What a Mixed Greasy and Charged Surface Asks of a Small Binder

A binder for the DUF86 domain-containing protein faces a helical surface where greasy side chains sit among charges of both signs. It has to cover the grease without burying a charge that lacks a partner. The starting point is a 74-residue minibinder: an opening loop, then helices that lie against the target. All structures here are models, and every binding change is a computed prediction, not a lab measurement.

Target: MRKDPEVFLAHILESIDLIEGYSAGKTREEFVESRQLQDAIIRRIEIIGEAVKNLPEDFKRNHPEIAWQKVAGMRDVLIHQYFGVDLALTWDVIQSDIPDLKRYISRIREGRK

Starting binder: SPNPAYFGFALDLLAGKVPTPEELAEYLLSQGAKDVKVDEEKNKIYVEFPDGTVEEFDLSEPKEVVYRVRERLQ

Here is the predicted structure of the unmutated complex.
């Protein structure tokens, strides 16, 4: 069964929306001090990676503006950050890189209408 | 900020990528720095914040630069 890329793009955006909801009103310090918040966000990032892996390869080749392998591997980079500057920079991924991803995915969906 | 070359800048830092001084400067500007100047000969980066103050950072420590600059960029 061949699946429409739209399904996986929608799943990516849904997971980003959840990450935004979890992080809304939080500070970097609150994130660093809350293993529960860290785990919840990383779980959503893992789901984003799985959705990317399910996208057809020809679809991903047609959208080189997105670093698909980097997105698919995001969880593996973040899960190893336990303390200090590295853990704090995980918050920067959430606050700067995730919004960039949202913008690129949203643009692709708009272009498909 | 919709430049594909800069997607995942913080993620790349965590993965061990060393940014060029230009990539670091562009990222800091995208995050709200008022101005950024690079002095590659002295291995320094100078960041002007919205309040008009300028702080000097060492280019050899890009994670620390990003951490401290973002801390100040309200």
């Amino acid at each position: 069964m061949r699946k429409d890329p739209e399904v996986f793009l929608a799943h990516i955006l849904e997971s980003i929306d959840l990450i935004e909801g979890y992080s809304a009103g939080k500070t970097r310090e609150e994130f660093v001090e809350s293993r529960q918040l860290q785990d919840a966000i990383i779980r959503r990032i893992e789901i984003i990676g799985e959705a990317v892996k399910n996208l057809p390869e020809d679809f991903k080749r047609n959208h080189p503006e997105i670093a698909w392998q980097k997105v698919a591997g995001m969880r593996d980079v973040l899960i190893h950050q336990y303390f200090g500057v590295d853990l704090a920079l995980t918050w920067d991924v959430i606050q700067s890189d995730i919004p960039d991803l949202k913008r690129y995915i949203s643009r692709i969906r708009e272009g498909r209408k | 900020s919709p430049n594909p070359a800069y997607f995942g800048f913080a993620l790349d830092l965590l993965a061990g990528k060393v940014p060029t001084p230009e990539e670091l400067a562009e990222y800091l500007l995208s995050q709200g720095a008022k101005d950024v100047k690079v002095d590659e000969e002295k291995n320094k980066i100078y960041v002007e914040f919205p309040d008009g103050t300028v702080e000097e950072f060492d280019l050899s420590e890009p994670k620390e630069v990003v951490y401290r600059v973002r801390e100040r960029l309200q």

On the target, M74, V77, L78, L89 and V93 supply grease, K70 and R28 positive charge, and D86, D92, D97 and D100 negative charge. Each mutant below changes the current lead, which at first is the starting binder.

Real talk: is P2A/F9M bad news for binding? In the opening loop, binder P2 packs on target Y104 and hydrogen-bonds to it through its backbone. F9, at the start of helix 1, makes a backbone hydrogen bond to target D97. Yes, predicted binding suffers, and the lead stays. A2 keeps no steady contact and M9 only grazes D97. Alanine probably offers Y104 too little surface, though the two replacements can't be separated.

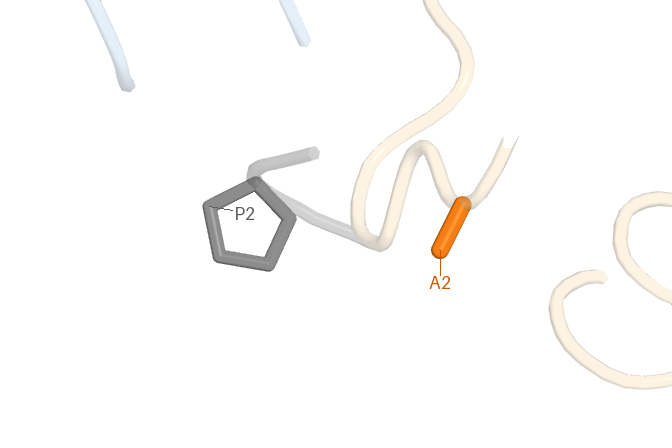
P2A, with the old side chain gray and the new one orange, the old binder laid onto the new pose; no target residue is close enough to be drawn. The close-ups each come from a single predicted structure, whose polar contacts are dashed; a bond that most other predictions lack is treated as absent in the text.

What consequence does Y6E/D12H have for binding? Binder Y6, in the loop, lightly touches target D100. D12, on helix 1, packs on target K70 and forms a salt bridge with it. Predicted binding becomes much weaker, so the lead is kept. H12 still packs on K70 but the salt bridge is gone, and E6 sits near D100, another acid. Lost charge pairing is a likely cause.

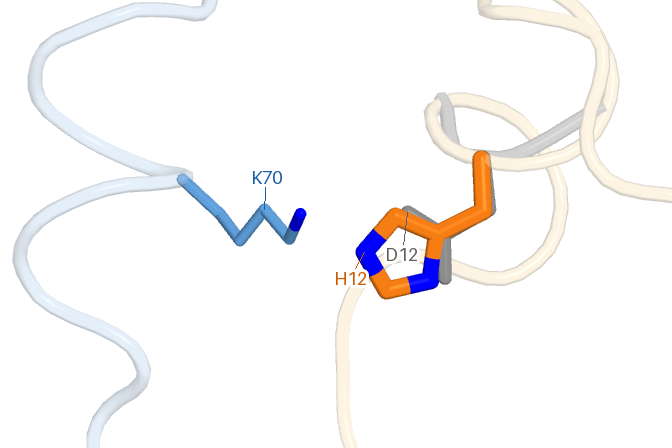
D12H beside target K70.

Does N3L/D12Y improve binding, or is it a liability? Binder N3, in the loop, only brushes target Y104; D12 holds its salt bridge with K70. It's a serious liability by prediction, and the lead stands. L3 gains packing on target E65, I66 and Y104, yet Y12 finds no steady partner. The new grease apparently doesn't repay the lost charge pair.

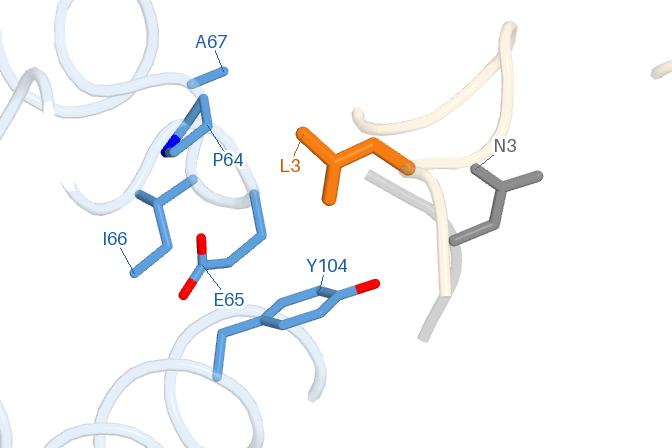
N3L with target P64, E65, I66, A67 and Y104.

Real talk: is F7Y/E71L bad news for binding? Binder F7, in the loop, packs on target K70, V71, D97 and L101, with a backbone hydrogen bond to K70. E71, on helix 3, forms a salt bridge with target R28. Yes, binding is predicted to suffer, and the lead is unchanged. Y7 merely skims K70 and D100, while L71 has no charge to offer R28. Either loss could contribute.

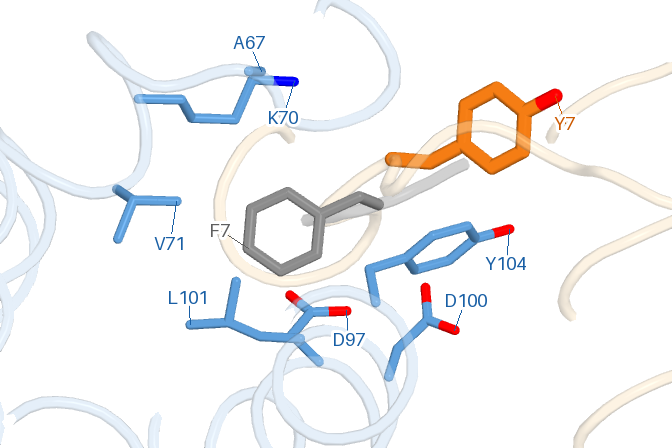
F7Y with target A67, K70, V71, D97, D100, L101 and Y104.

What consequence does F7N/Q31M have for binding? F7 has the same broad packing as before; binder Q31, on helix 2, lightly touches target S96. Predicted binding becomes weaker, and the lead remains. N7 keeps the backbone hydrogen bond to K70 but none of the packing, and M31 reaches nothing steadily. Asparagine is small and polar, so it probably covers this patch poorly.

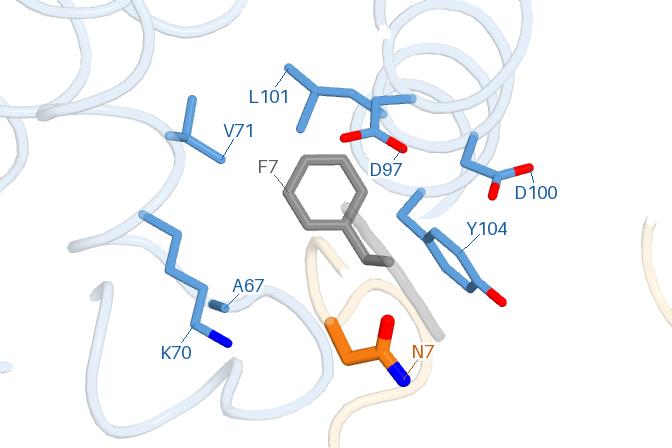
F7N with target A67, K70, V71, D97, D100, L101 and Y104.

Does L11E/D12E improve binding, or is it a liability? Binder L11, on helix 1, packs on target K70, M74, V77, L78 and V93; its neighbor D12 pairs with K70. It's a severe liability by prediction, and the lead holds. The model can't settle on a reliable arrangement, so there are no new contacts to read. E12 keeps the negative charge, which leaves the acid set among grease at position 11 as the likelier problem.

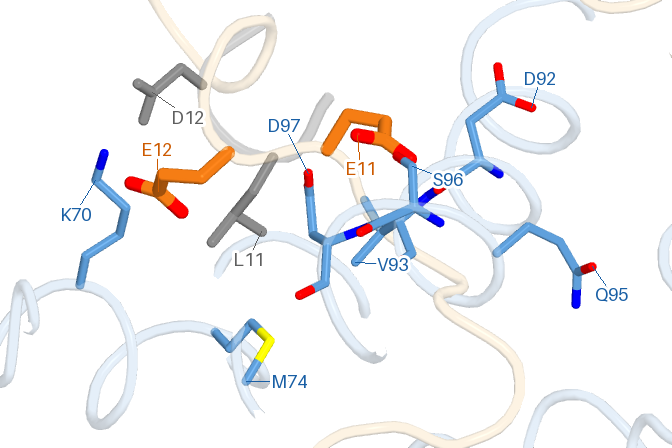
L11E and D12E, the mutant laid onto the earlier design's pose, with target K70, M74, D92, V93, Q95, S96 and D97.

Real talk: is L11F/Y67R bad news for binding? L11 covers the greasy patch just described. Binder Y67, on helix 3, packs on target R28, V85 and A88 and makes a backbone hydrogen bond to R28. Yes, predicted binding suffers badly, and the lead stays put. F11 keeps K70, M74 and V77 but loses L78 and V93, while R67 just grazes R28. Two positive charges facing each other probably hurt.

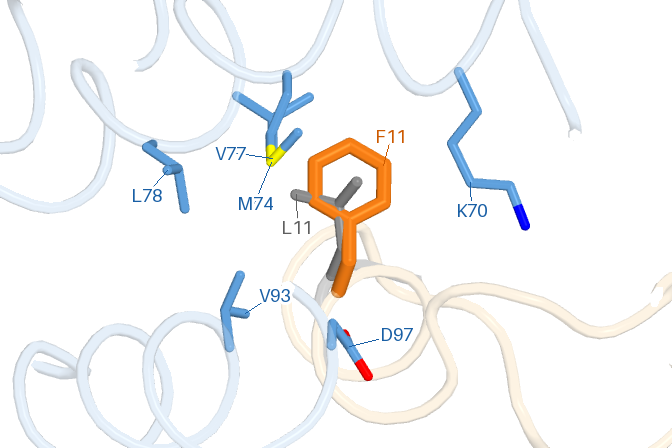
L11F with target K70, M74, V77, L78, V93 and D97.

What consequence does A10L/K63R have for binding? Binder A10, on helix 1, packs on target D92 and V93 and makes a backbone hydrogen bond to D97. K63, on helix 3, packs on target L89 and forms a salt bridge with D86. Binding is predicted to become stronger, so this mutant is the current lead. L10 still packs on D92 and V93, without the backbone bond; R63 keeps the salt bridge and packs on both D86 and L89. Larger side chains that preserve the grease and the charge plausibly help, but the credit is shared.

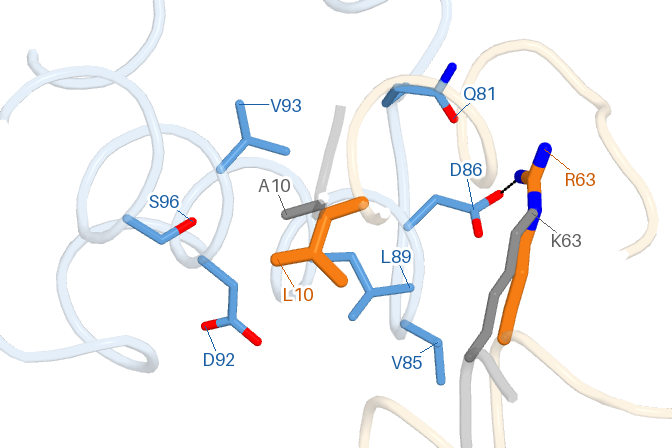
A10L and K63R with target Q81, V85, D86, L89, D92, V93 and S96.

Does S1Q/L14S improve binding, or is it a liability? Binder S1, at the chain's start, barely reaches target R103. L14, on helix 1, packs on target Q81, D86 and L89, with a backbone hydrogen bond to Q81. It's a heavy liability by prediction, and the lead is retained. No dependable arrangement emerges, so the new contacts are unknown. Serine is probably too small and polar to replace leucine here.

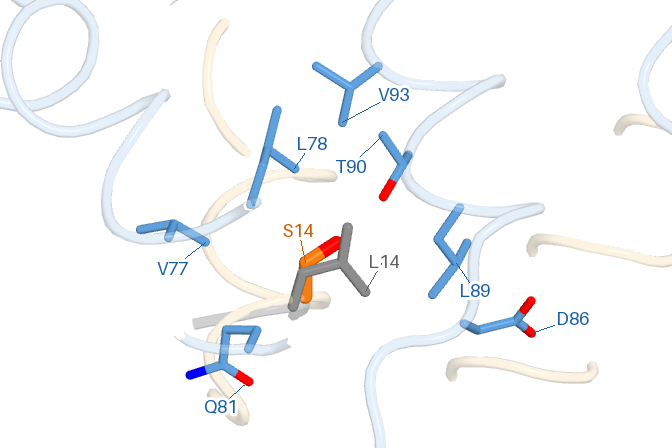
L14S with target V77, L78, Q81, D86, L89, T90 and V93.

Real talk: is F7M/E64R bad news for binding? In the current lead, F7 packs on target A67, D97 and D100; binder E64, on helix 3, just touches V85. No, it's neutral news: predicted binding is about the same, and the lead isn't replaced. M7 packs on Y104 instead, and R64 still only touches V85. Methionine, also greasy, may be an adequate substitute.

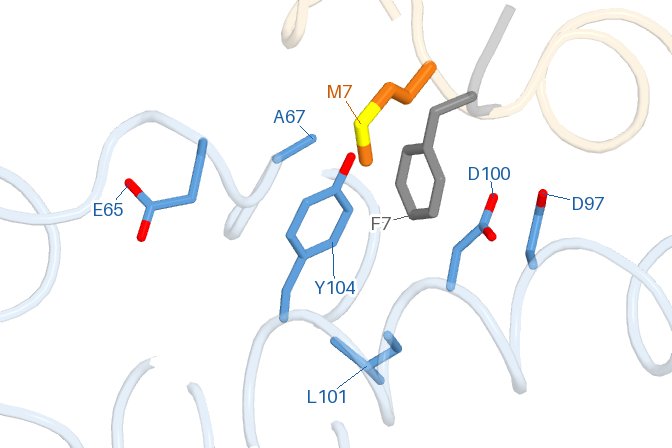
F7M with target E65, A67, D97, D100, L101 and Y104.

What consequence does S1W/F7Y have for binding? S1 brushes R103, and F7 packs on A67, D97 and D100. Predicted binding becomes weaker, and the lead survives. W1 gains packing on target V71, M74, D97 and D100, but Y7 retains only A67. The contacts don't fully explain the loss; perhaps the tryptophan displaces position 7 from its acidic neighbors.

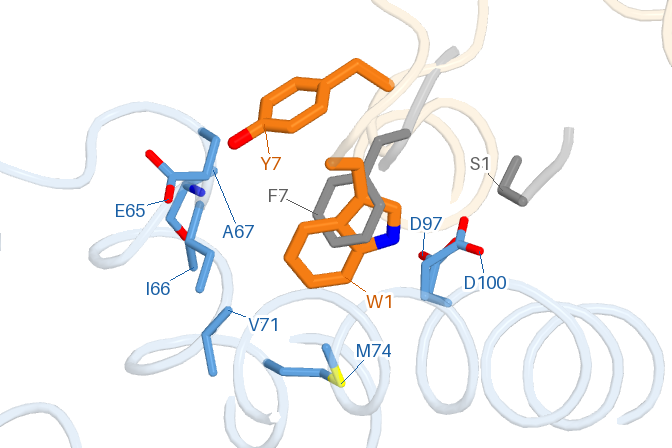
S1W and F7Y with target E65, I66, A67, V71, M74, D97 and D100.

Does A15S/Y67R improve binding, or is it a liability? Binder A15, on helix 1, packs on target V77. Y67 now packs on R28, V85, A88 and L89, and still has its backbone hydrogen bond to R28. It's a major liability by prediction, and the lead persists. S15 keeps its contact with V77, whereas R67 merely grazes D86. The loss of tyrosine's broad packing is the likelier cause.

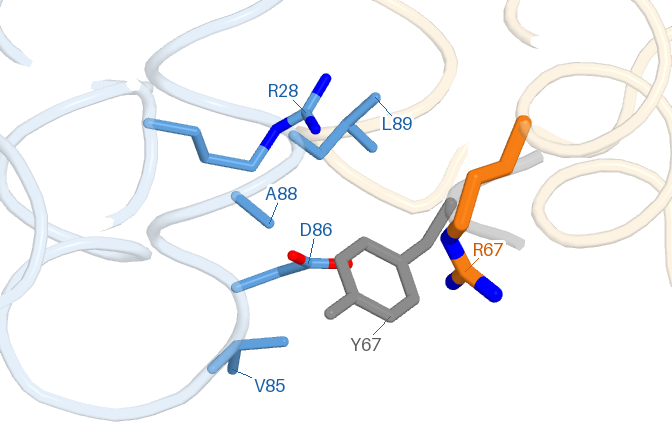
Y67R with target R28, V85, D86, A88 and L89.

Real talk: is D12H/L14T bad news for binding? D12 has its salt bridge with K70, and L14 its packing on Q81, D86 and L89. Yes, predicted binding suffers greatly, and the lead is untouched. The model again gives no trustworthy arrangement to inspect. Threonine has less greasy surface than leucine, and histidine is a poor stand-in for an acid; either may be to blame.

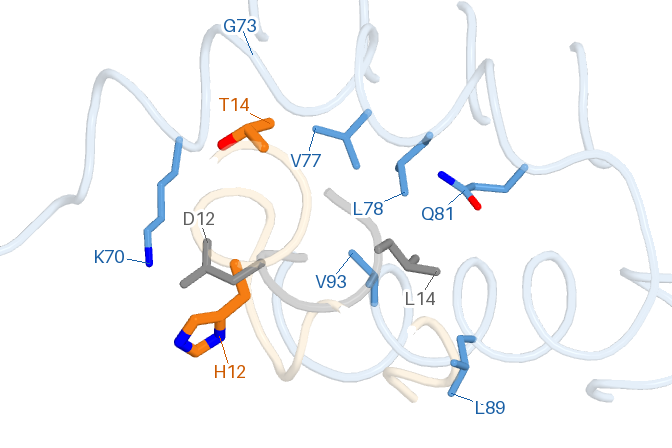
D12H and L14T, the mutant laid onto the earlier design's pose, with target K70, G73, V77, L78, Q81, L89 and V93.

What consequence does L11Q/E71D have for binding? L11 packs on K70, M74, V77 and L78, while E71 now lies near target E29, a like charge. Binding is predicted to become stronger, and this mutant becomes the current lead. Q11 keeps K70, M74 and V77, and its side chain hydrogen-bonds to the backbone of K70. D71 forms a salt bridge with R28. Both new polar pairings plausibly help, but neither is tested alone.

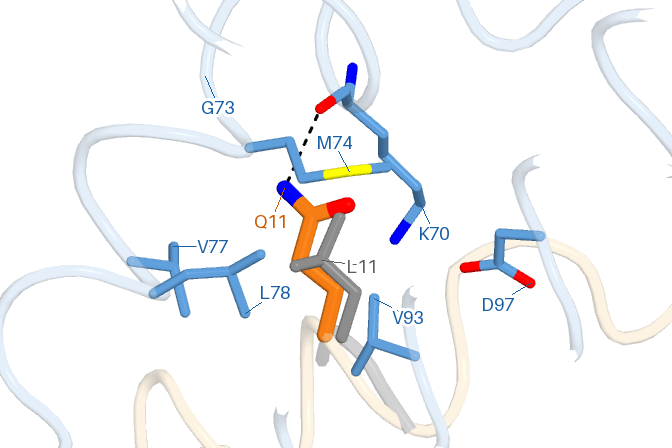
L11Q with target K70, G73, M74, V77, L78, V93 and D97.

Does Q11F/Y67R improve binding, or is it a liability? Q11 has its packing and its hydrogen bond to K70; Y67 packs on R28, V85, A88 and L89. It's a grave liability by prediction, and the lead stays. F11 adds V93 but can't make the side-chain hydrogen bond, R67 keeps only A88, and the whole binder shifts. Lost polar pairing and lost packing probably both matter.

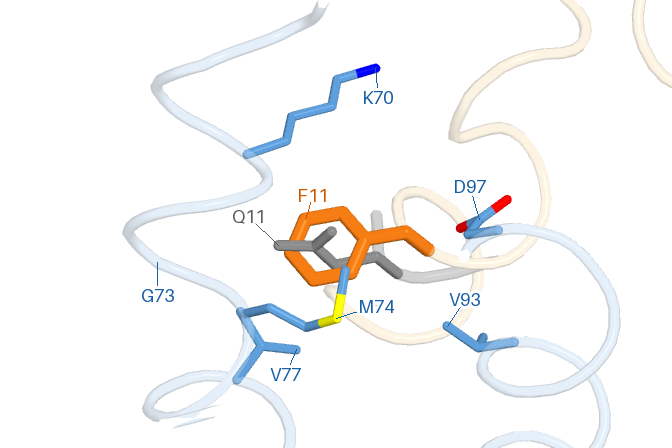
Q11F with target K70, G73, M74, V77, V93 and D97.

Real talk: is G8S/Q11F bad news for binding? Binder G8, in the loop, makes a backbone hydrogen bond to D97, and Q11 is as before. Yes, predicted binding suffers severely, and the lead is kept. S8 keeps that bond and adds one from its side chain; F11 again gains V93, and the binder again shifts. The loss of Q11's hydrogen bond is a plausible cause, though the contacts alone don't account for so large a drop.

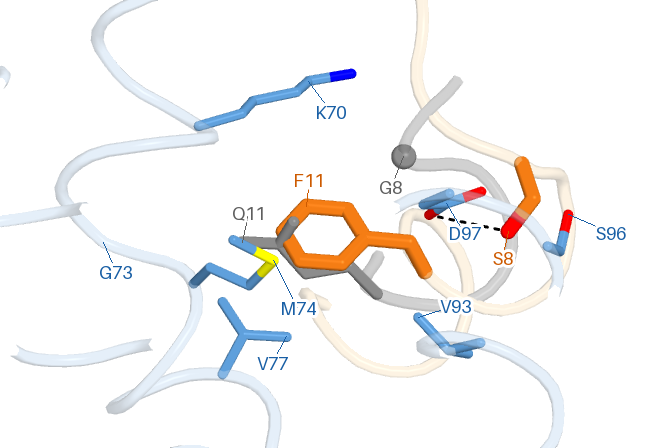
G8S and Q11F with target K70, G73, M74, V77, V93, S96 and D97.

The best design therefore carries A10L, K63R, L11Q and E71D, and its predicted binding is far better than the starting binder's.

Final binder: SPNPAYFGFLQDLLAGKVPTPEELAEYLLSQGAKDVKVDEEKNKIYVEFPDGTVEEFDLSEPREVVYRVRDRLQ

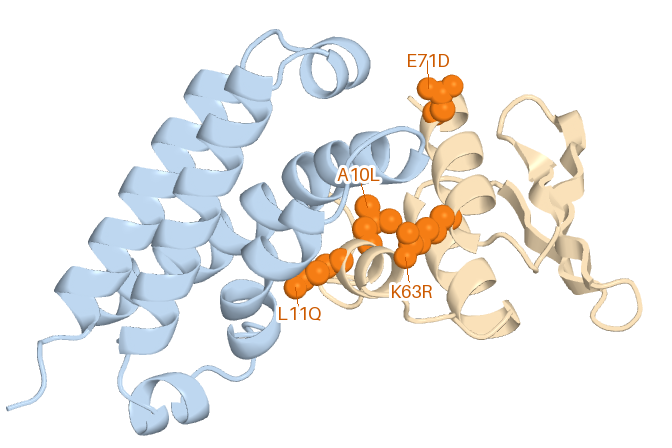
The whole final complex, target pale blue and binder pale orange, with the side chains that differ from the start as orange spheres.

What does this target want? The predictions favor a binder that matches grease with grease and gives each charge an opposite partner. On helix 1, position 14 wants leucine over small polar residues, and position 12 wants aspartate facing K70; its histidine, tyrosine and glutamate mutants all fare far worse, always alongside another replacement. Position 11 suits glutamine, which packs and hydrogen-bonds at once; avoid glutamate there, and be wary of phenylalanine. Leucine at 10 looks favorable, as does arginine at 63 facing D86, though they arrive together. On helix 3, keep tyrosine at 67, since arginine there goes with a large predicted loss every time. Aspartate at 71 can pair with R28. In the loop, position 7 seems to want a greasy side chain: phenylalanine or perhaps methionine, rather than tyrosine or asparagine. Extra contacts elsewhere don't reliably make up for losing these.